Biochemist: Which residue stands out at this site?

Structural biologist: A helical tryptophan on the target, a bacterial DUF4287 domain-containing protein. Our binder is a nanobody, numbered sequentially along its chain. All structures and changes in binding here are computed, not measured.

Biochemist: These are the sequences.

Target: MKVARNLSDETIKNKTGKSTDEWNKIIEDFGSKNHTEIAKFLREKHKVNPWWAQIITNRYEWARGLRKI

Starting nanobody: EVQLVESGGGLVQPGGSLRLSCAASGRWNPWYTFGWFRQAPGQEREFVALIFEHPRKVDYSDSAKGRFTISRDNAKNTVYLQMNSLKPEDTGVYFCAAEVDSAYGQFYWGQGTQVTVSS

Backbone model:
């Protein structure tokens, strides 16, 4: 049986060192809206683990209306 | 919601190969990010590989790169991890994970499948 968990800002901060809001500002200052460029930026410039880089990028895109269900 | 069931683990000699499967049931969505993690006794779970669609993206930990391949078969609702050139340090319980692509996404974990690499 799997337990579903909501991903909290505390979890993101504990795993990556920054909150969702902090990451969103960093990505906004970077200036790209391209998913691949943003994820690469997080991995290479900020040394974020690929899993967390994907999650942070997804959250940024949702926050900016760049994704739809 | 998604339920995840891993299979394909076992005992293998160094240099061997295994293919792990993660069968997803319930609502399946190509927007989900799927990943494989592993955990050795006394260690935290560590990232191994991820797959995401739209855009299509796969990524690997440094230890998996070049040896492991993640893939998905949407017709079978299954995610795979092909593990080649296995080493004793690859030993651990392998977990499939799914993250819903949303502002407040949820993680779903499988129960794990044991992989043991030893002579």
């Amino acid at each position: 049986m799997k337990v579903a968990r909501n991903l909290s800002d505390e979890t993101i901060k504990n795993k990556t060192g920054k909150s969702t809001d902090e990451w969103n500002k960093i990505i906004e200052d970077f200036g790209s809206k391209n998913h691949t460029e943003i994820a690469k930026f997080l991995r290479e410039k900020h040394k974020v683990n690929p899993w967390w880089a994907q999650i942070i990028t997804n959250r940024y895109e949702w926050a900016r209306g760049l994704r739809k269900i | 919601e998604v339920q995840l069931v891993e299979s394909g683990g076992g005992l293998v000699q160094p240099g061997g190969s295994l293919r792990l499967s993660c069968a997803a049931s319930g609502r399946w969505n190509p927007w989900y990010t799927f990943g494989w993690f592993r955990q050795a006794p006394g260690q935290e779970r560590e990232f191994v590989a991820l797959i995401f669609e739209h855009p299509r993206k796969v990524d690997y930990s440094d230890s998996a790169k070049g040896r492991f391949t993640i893939s998905r078969d949407n017709a079978k609702n299954t995610v795979y991890l092909q593990m080649n050139s296995l080493k004793p340090e690859d030993t651990g319980v392998y977990f499939c994970a799914a993250e819903v692509d949303s502002a407040y996404g949820q993680f779903y974990w499988g129960q794990g499948t044991q992989v043991t690499v030893s002579s």

How do they meet?

Structural biologist: That tryptophan, W51, lies against the binder's T33, F37, F47, L50, A97 and E99. The binder's CDR2 reaches target H35 and R43, while CDR3 runs past N6, L7 and W62.

Biochemist: The first candidate has K57I in CDR2, with D101R and F107E in CDR3.

Structural biologist: A predicted gain, making it the baseline, the design to beat. I57 removes a positive charge near target R43, plausibly easing repulsion. E107 trades contact with target W52 and I55 for a hydrogen bond to W51. R101 replaces a salt bridge to target R67 with like charges, so the substitutions may not all help.

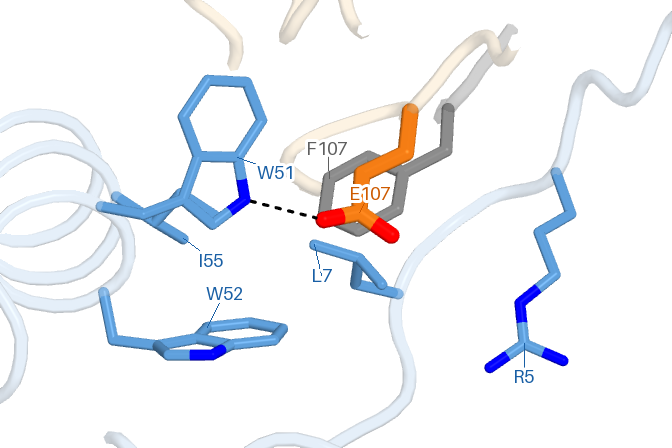
F107E near target L7, W51, W52 and I55, with the old side chain gray, the new orange and target residues blue. Dashes in these pictures mark polar contacts in a single prediction; the text counts only contacts that most of the models share.

Biochemist: What about P30G and T33F in CDR1, F52Y in CDR2 and Q106T in CDR3?

Structural biologist: The modelled interface improves, and all four carry forward. F33 extends the threonine's contact with target W51 to Q54 and I55. Y52 keeps the old ring contacts and adds hydrogen bonds to target N58 and R67, as its hydroxyl allows. T106 still bonds to N6, and position 30 stays clear of the target.

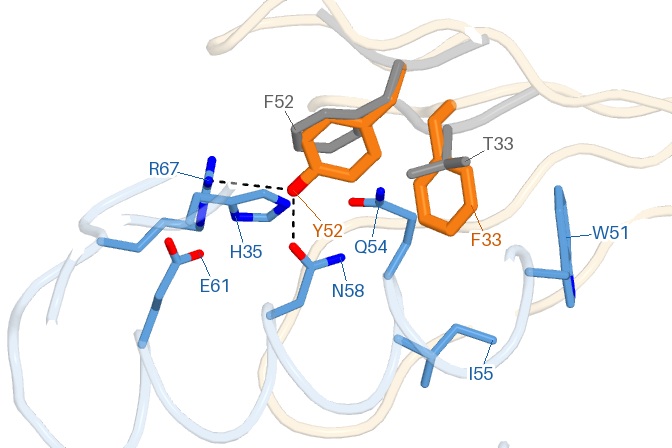
F52Y and T33F with target H35, W51, Q54, I55, N58 and R67.

Biochemist: And L50I in CDR2, with E107R and Y108M in CDR3?

Structural biologist: A large predicted loss, with no reliable binding arrangement. In the baseline, L50 rests against target P50, W51 and Q54, E107 meets R5 and L7, and Y108 meets K2 and A4. An arginine near R5 could be repelled, but that is inference.

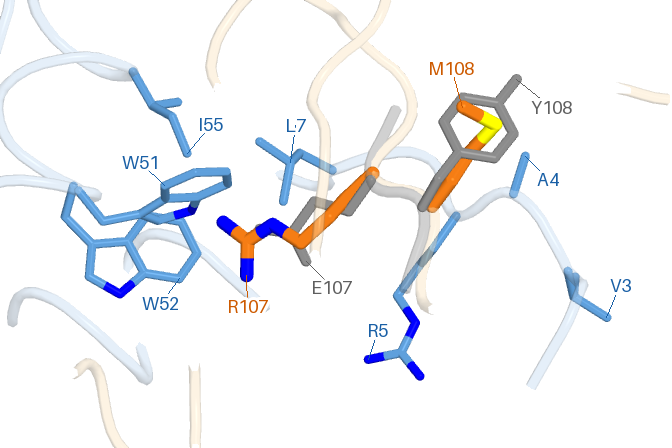
E107R and Y108M near target A4, R5 and L7.

Biochemist: Take W31M in CDR1, plus R101Q and Y104W in CDR3.

Structural biologist: This is predicted to bind more tightly and becomes the baseline. Neutral Q101 removes the like charge beside target R67 and makes backbone hydrogen bonds with N58 and W62. That may outweigh M31 only grazing I69 and W104 losing the tyrosine's backbone bonds with L7 and R59.

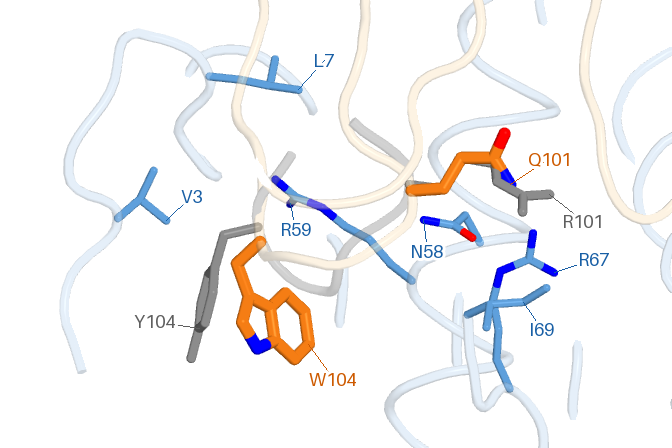
R101Q and Y104W near target L7, N58, R59 and R67.

Biochemist: How do F33L and I57Q fare?

Structural biologist: Predicted binding is weaker. The smaller L33 no longer reaches target I55, and binder Y52 loses its bond to N58. Q57 gains a hydrogen bond to target Q54, apparently too little compensation.

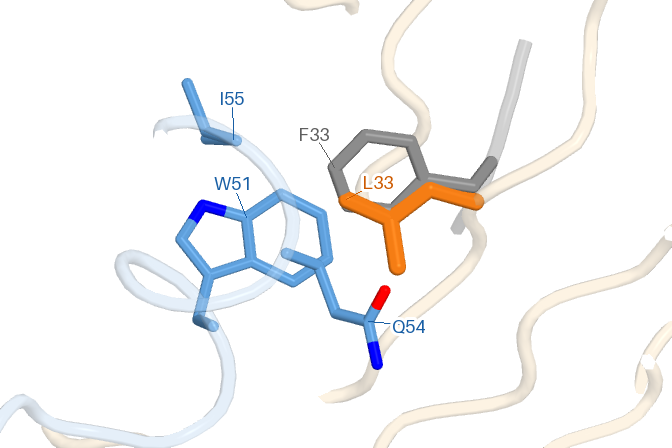
F33L beside target W51, Q54 and I55.

Biochemist: Suppose we make L50E and Y108S.

Structural biologist: They are predicted to be strongly deleterious, and the complex cannot be modelled with confidence. Y108 has no persistent contact in this baseline, so I suspect E50, which puts a charge where leucine covers target P50 and W51.

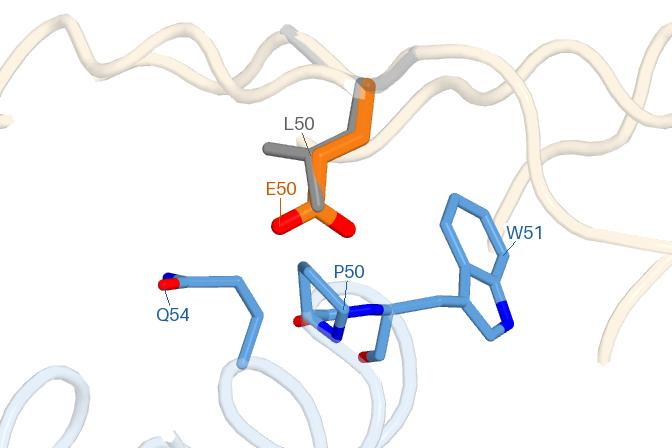
L50E, laid onto the earlier design's pose, with target P50, W51 and Q54.

Biochemist: Next come L50V, I57L, Y108H and, in CDR3, G105E.

Structural biologist: The modelled interface deteriorates sharply. The shorter V50 loses target Q54, and E105 gives up glycine's backbone hydrogen bond with L7 for only glancing contacts. Positions 57 and 108 contribute little contact before or after.

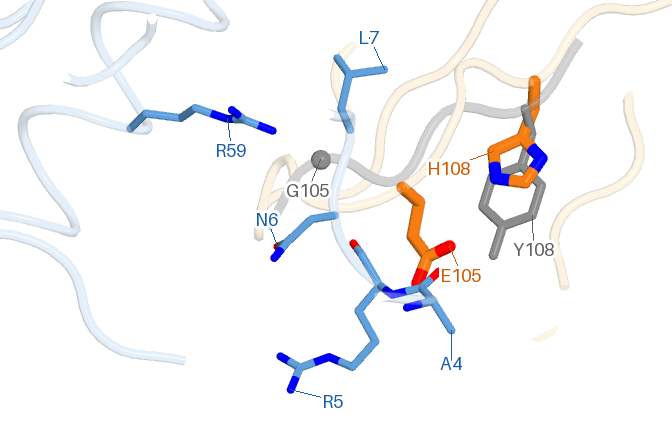
G105E and Y108H near target A4, R5, N6 and L7.

Biochemist: What happens with G35M in CDR1 and G105D?

Structural biologist: Predicted binding is far weaker, and no dependable pose emerges. G35 sits just within reach of target W51, so methionine may crowd that ring. Aspartate also brings a charge next to the target's hydrophobic L7.

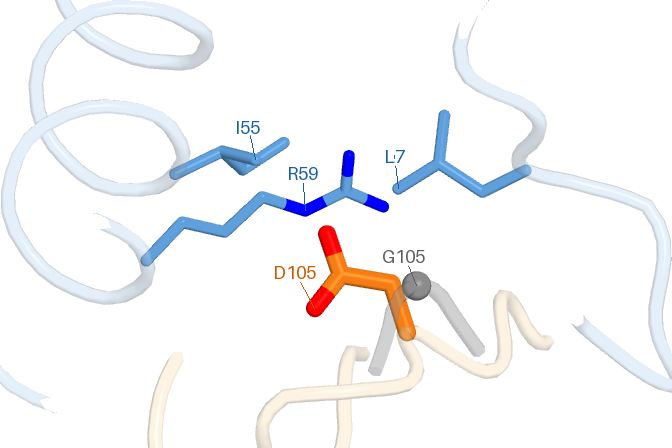
G105D, laid onto the earlier design's pose, near target L7, I55 and R59.

Biochemist: Consider F33M, G35F, G105Y and T106Y.

Structural biologist: A heavy predicted loss, again with the placement uncertain. This removes the F33 ring from target W51, Q54 and I55 while adding bulk near W51, L7 and R5. Crowding at 35 is plausible, but no single substitution can be blamed.

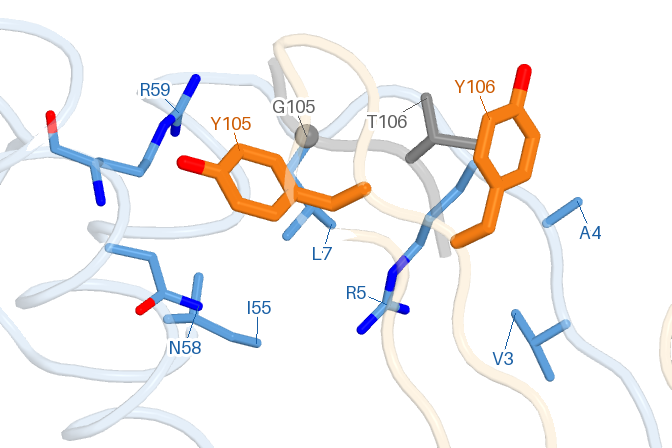
G105Y and T106Y near target R5, L7, I55 and R59.

Biochemist: And F33G with E53S in CDR2?

Structural biologist: That pair is predicted to bind more weakly. G33 loses target Q54 and I55 and hardly reaches W51, while S53 gives up a faint contact with R67. Binder Y52 also loses H35 and its bond to R67, so the F33 ring may support its neighbours.

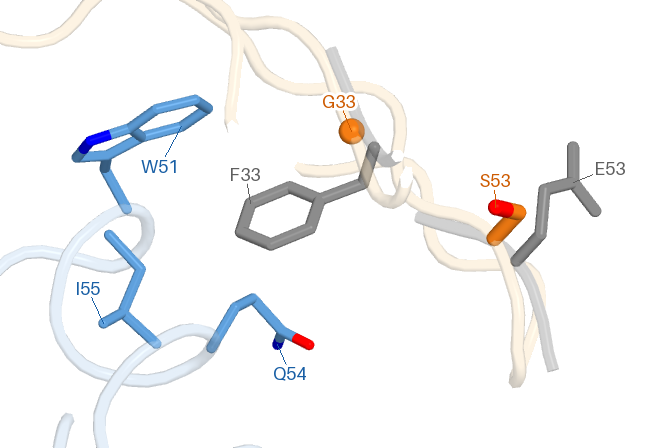
F33G and E53S with target W51, Q54 and I55.

Biochemist: What of G35L, T106P and, in CDR2, P55H?

Structural biologist: Predicted binding falls steeply, leaving no trustworthy complex to inspect. Leucine could crowd target W51, histidine replaces a proline resting on H35, and proline at 106 could distort CDR3 near R5.

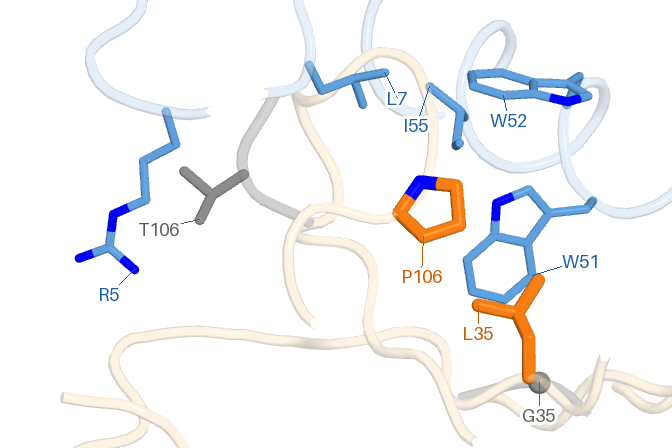
T106P and G35L, laid onto the earlier design's pose, near target R5, L7 and W51.

Biochemist: Now E99V and G105Y, both in CDR3.

Structural biologist: A predicted gain, and the new baseline. V99 loses target L7 but keeps W51 and I55, without holding a charge against them. Y105 exchanges the backbone bond with L7 for packing against L7 and I55. Both suit a hydrophobic patch, and G105Y evidently need not cause the loss seen in its earlier combination.

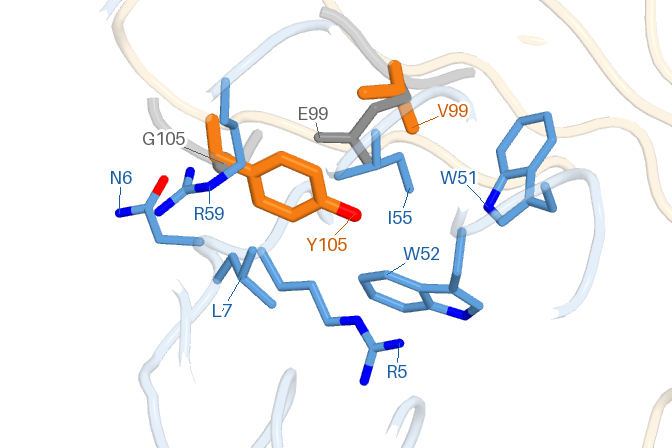
G105Y and E99V with target L7, W51 and I55.

Biochemist: How about G35T, with Y52M and D59E in CDR2 and S102T in CDR3?

Structural biologist: They are predicted to be highly deleterious. T35 presses on target W51 while binder F47 and L50 lose it, suggesting that even a modest side chain disturbs the pocket. M52 cannot make the tyrosine's bonds to N58 and R67, and T102 loses a backbone bond with N58. E59 preserves the salt bridge to R43.

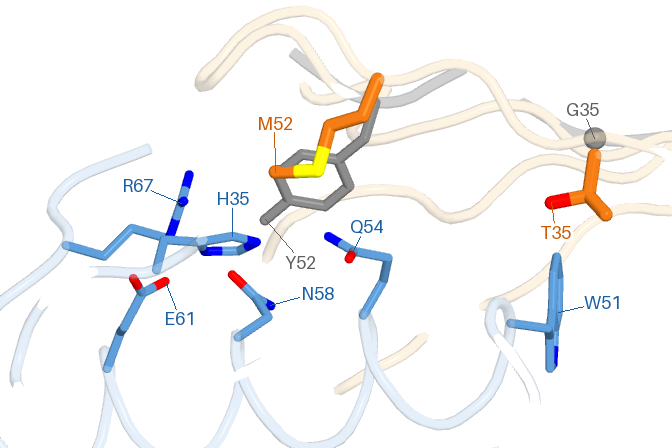
Y52M and G35T with target H35, W51, Q54, N58 and R67.

Biochemist: Then G35S, L50A, S102D and Y108E?

Structural biologist: The modelled interface deteriorates badly and the binder shifts. S35 meets target W51, but the small A50 loses both P50 and W51, and binder F47 leaves W51 too. D102 drops the bond with N58, and E108 the contact with A4.

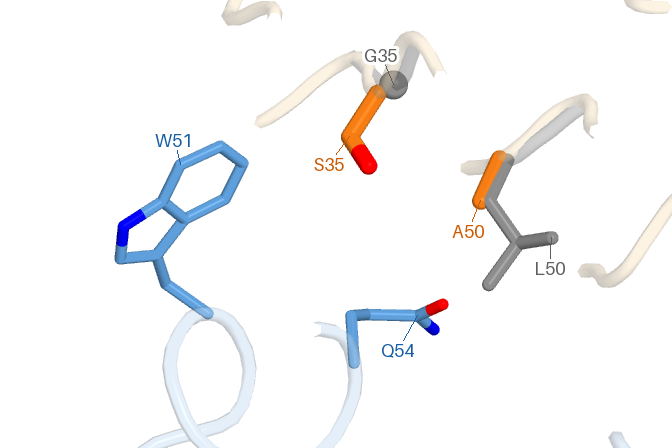
L50A and G35S near target W51 and Q54, with the old binder laid onto the new pose.

Biochemist: Where do P55R, Q101R and Y105L leave us?

Structural biologist: Together they are predicted to be neutral, so the baseline stays. R55 adds a salt bridge to target E61, and L105 covers L7, I55 and R59 while restoring the backbone bond with L7. But R101 loses its bond with W62, and binder H54 its bond with R67. These may cancel out.

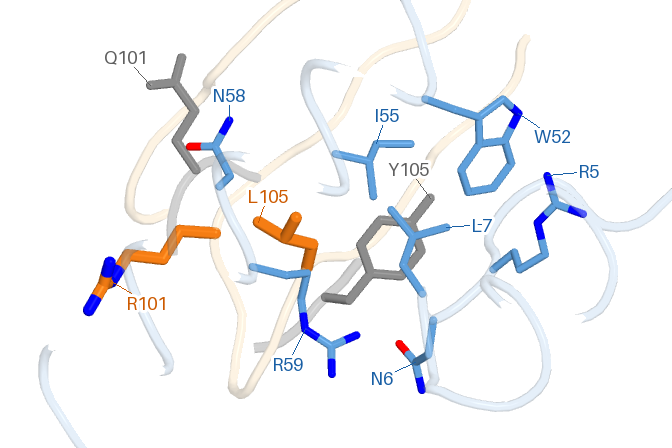
Y105L and Q101R near target L7, I55, N58 and R59.

Biochemist: And P55R with S102G and, in CDR1, N29D?

Structural biologist: Predicted binding is weaker. R55 bonds to target H35 and E61 but sits near the positive R67, and binder H54 again loses its bond there. G102 forfeits the bond with N58, while position 29 stays off the interface.

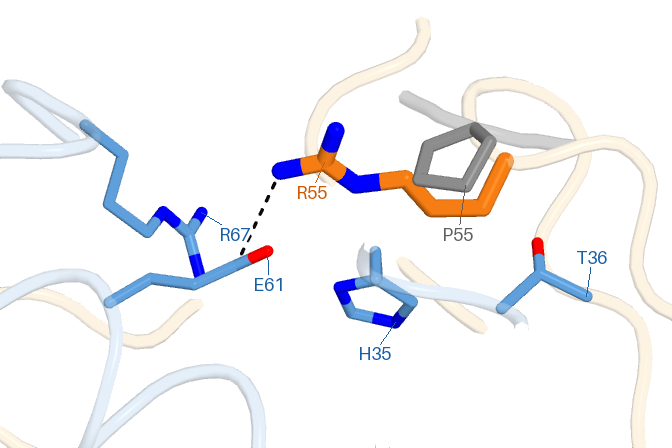
P55R with target H35, T36, E61 and R67.

Biochemist: Which design is best overall?

Structural biologist: The candidate that adds E99V and G105Y. It is predicted to bind far more tightly than the start, with moderate confidence in its interface.

Final nanobody: EVQLVESGGGLVQPGGSLRLSCAASGRWNGMYFFGWFRQAPGQEREFVALIYEHPRIVDYSDSAKGRFTISRDNAKNTVYLQMNSLKPEDTGVYFCAAVVQSAWYTEYWGQGTQVTVSS

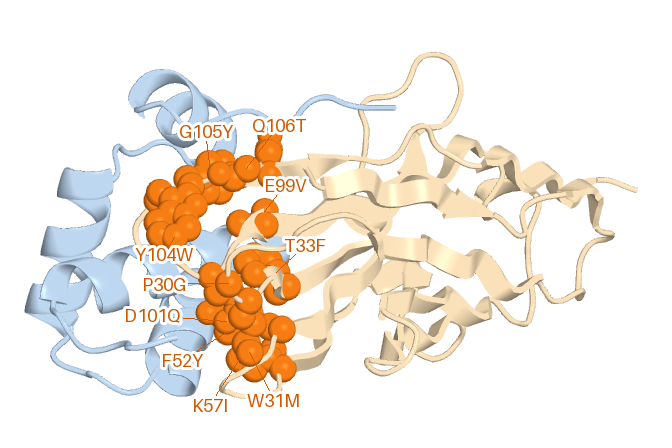
The final complex, target pale blue and binder pale orange, with side chains that differ from the start as orange spheres.

Biochemist: So what does this target want?

Structural biologist: The predictions favor a hydrophobic pocket around target W51, built from binder F33, F37, F47, L50, A97 and V99, with G35 leaving room. Tyrosine, or perhaps leucine, at 105 covers target L7 and I55. Around that core, they favor Y52 bonding to target N58 and R67, acidic residues at 59 and 107 facing R43 and R5, and neutral Q101 and S102 making backbone bonds with W62 and N58.

They disfavor any tested replacement of G35 or L50, smaller side chains at 33 and acids at 105. Since substitutions always come in groups, these preferences are inferred from recurring patterns.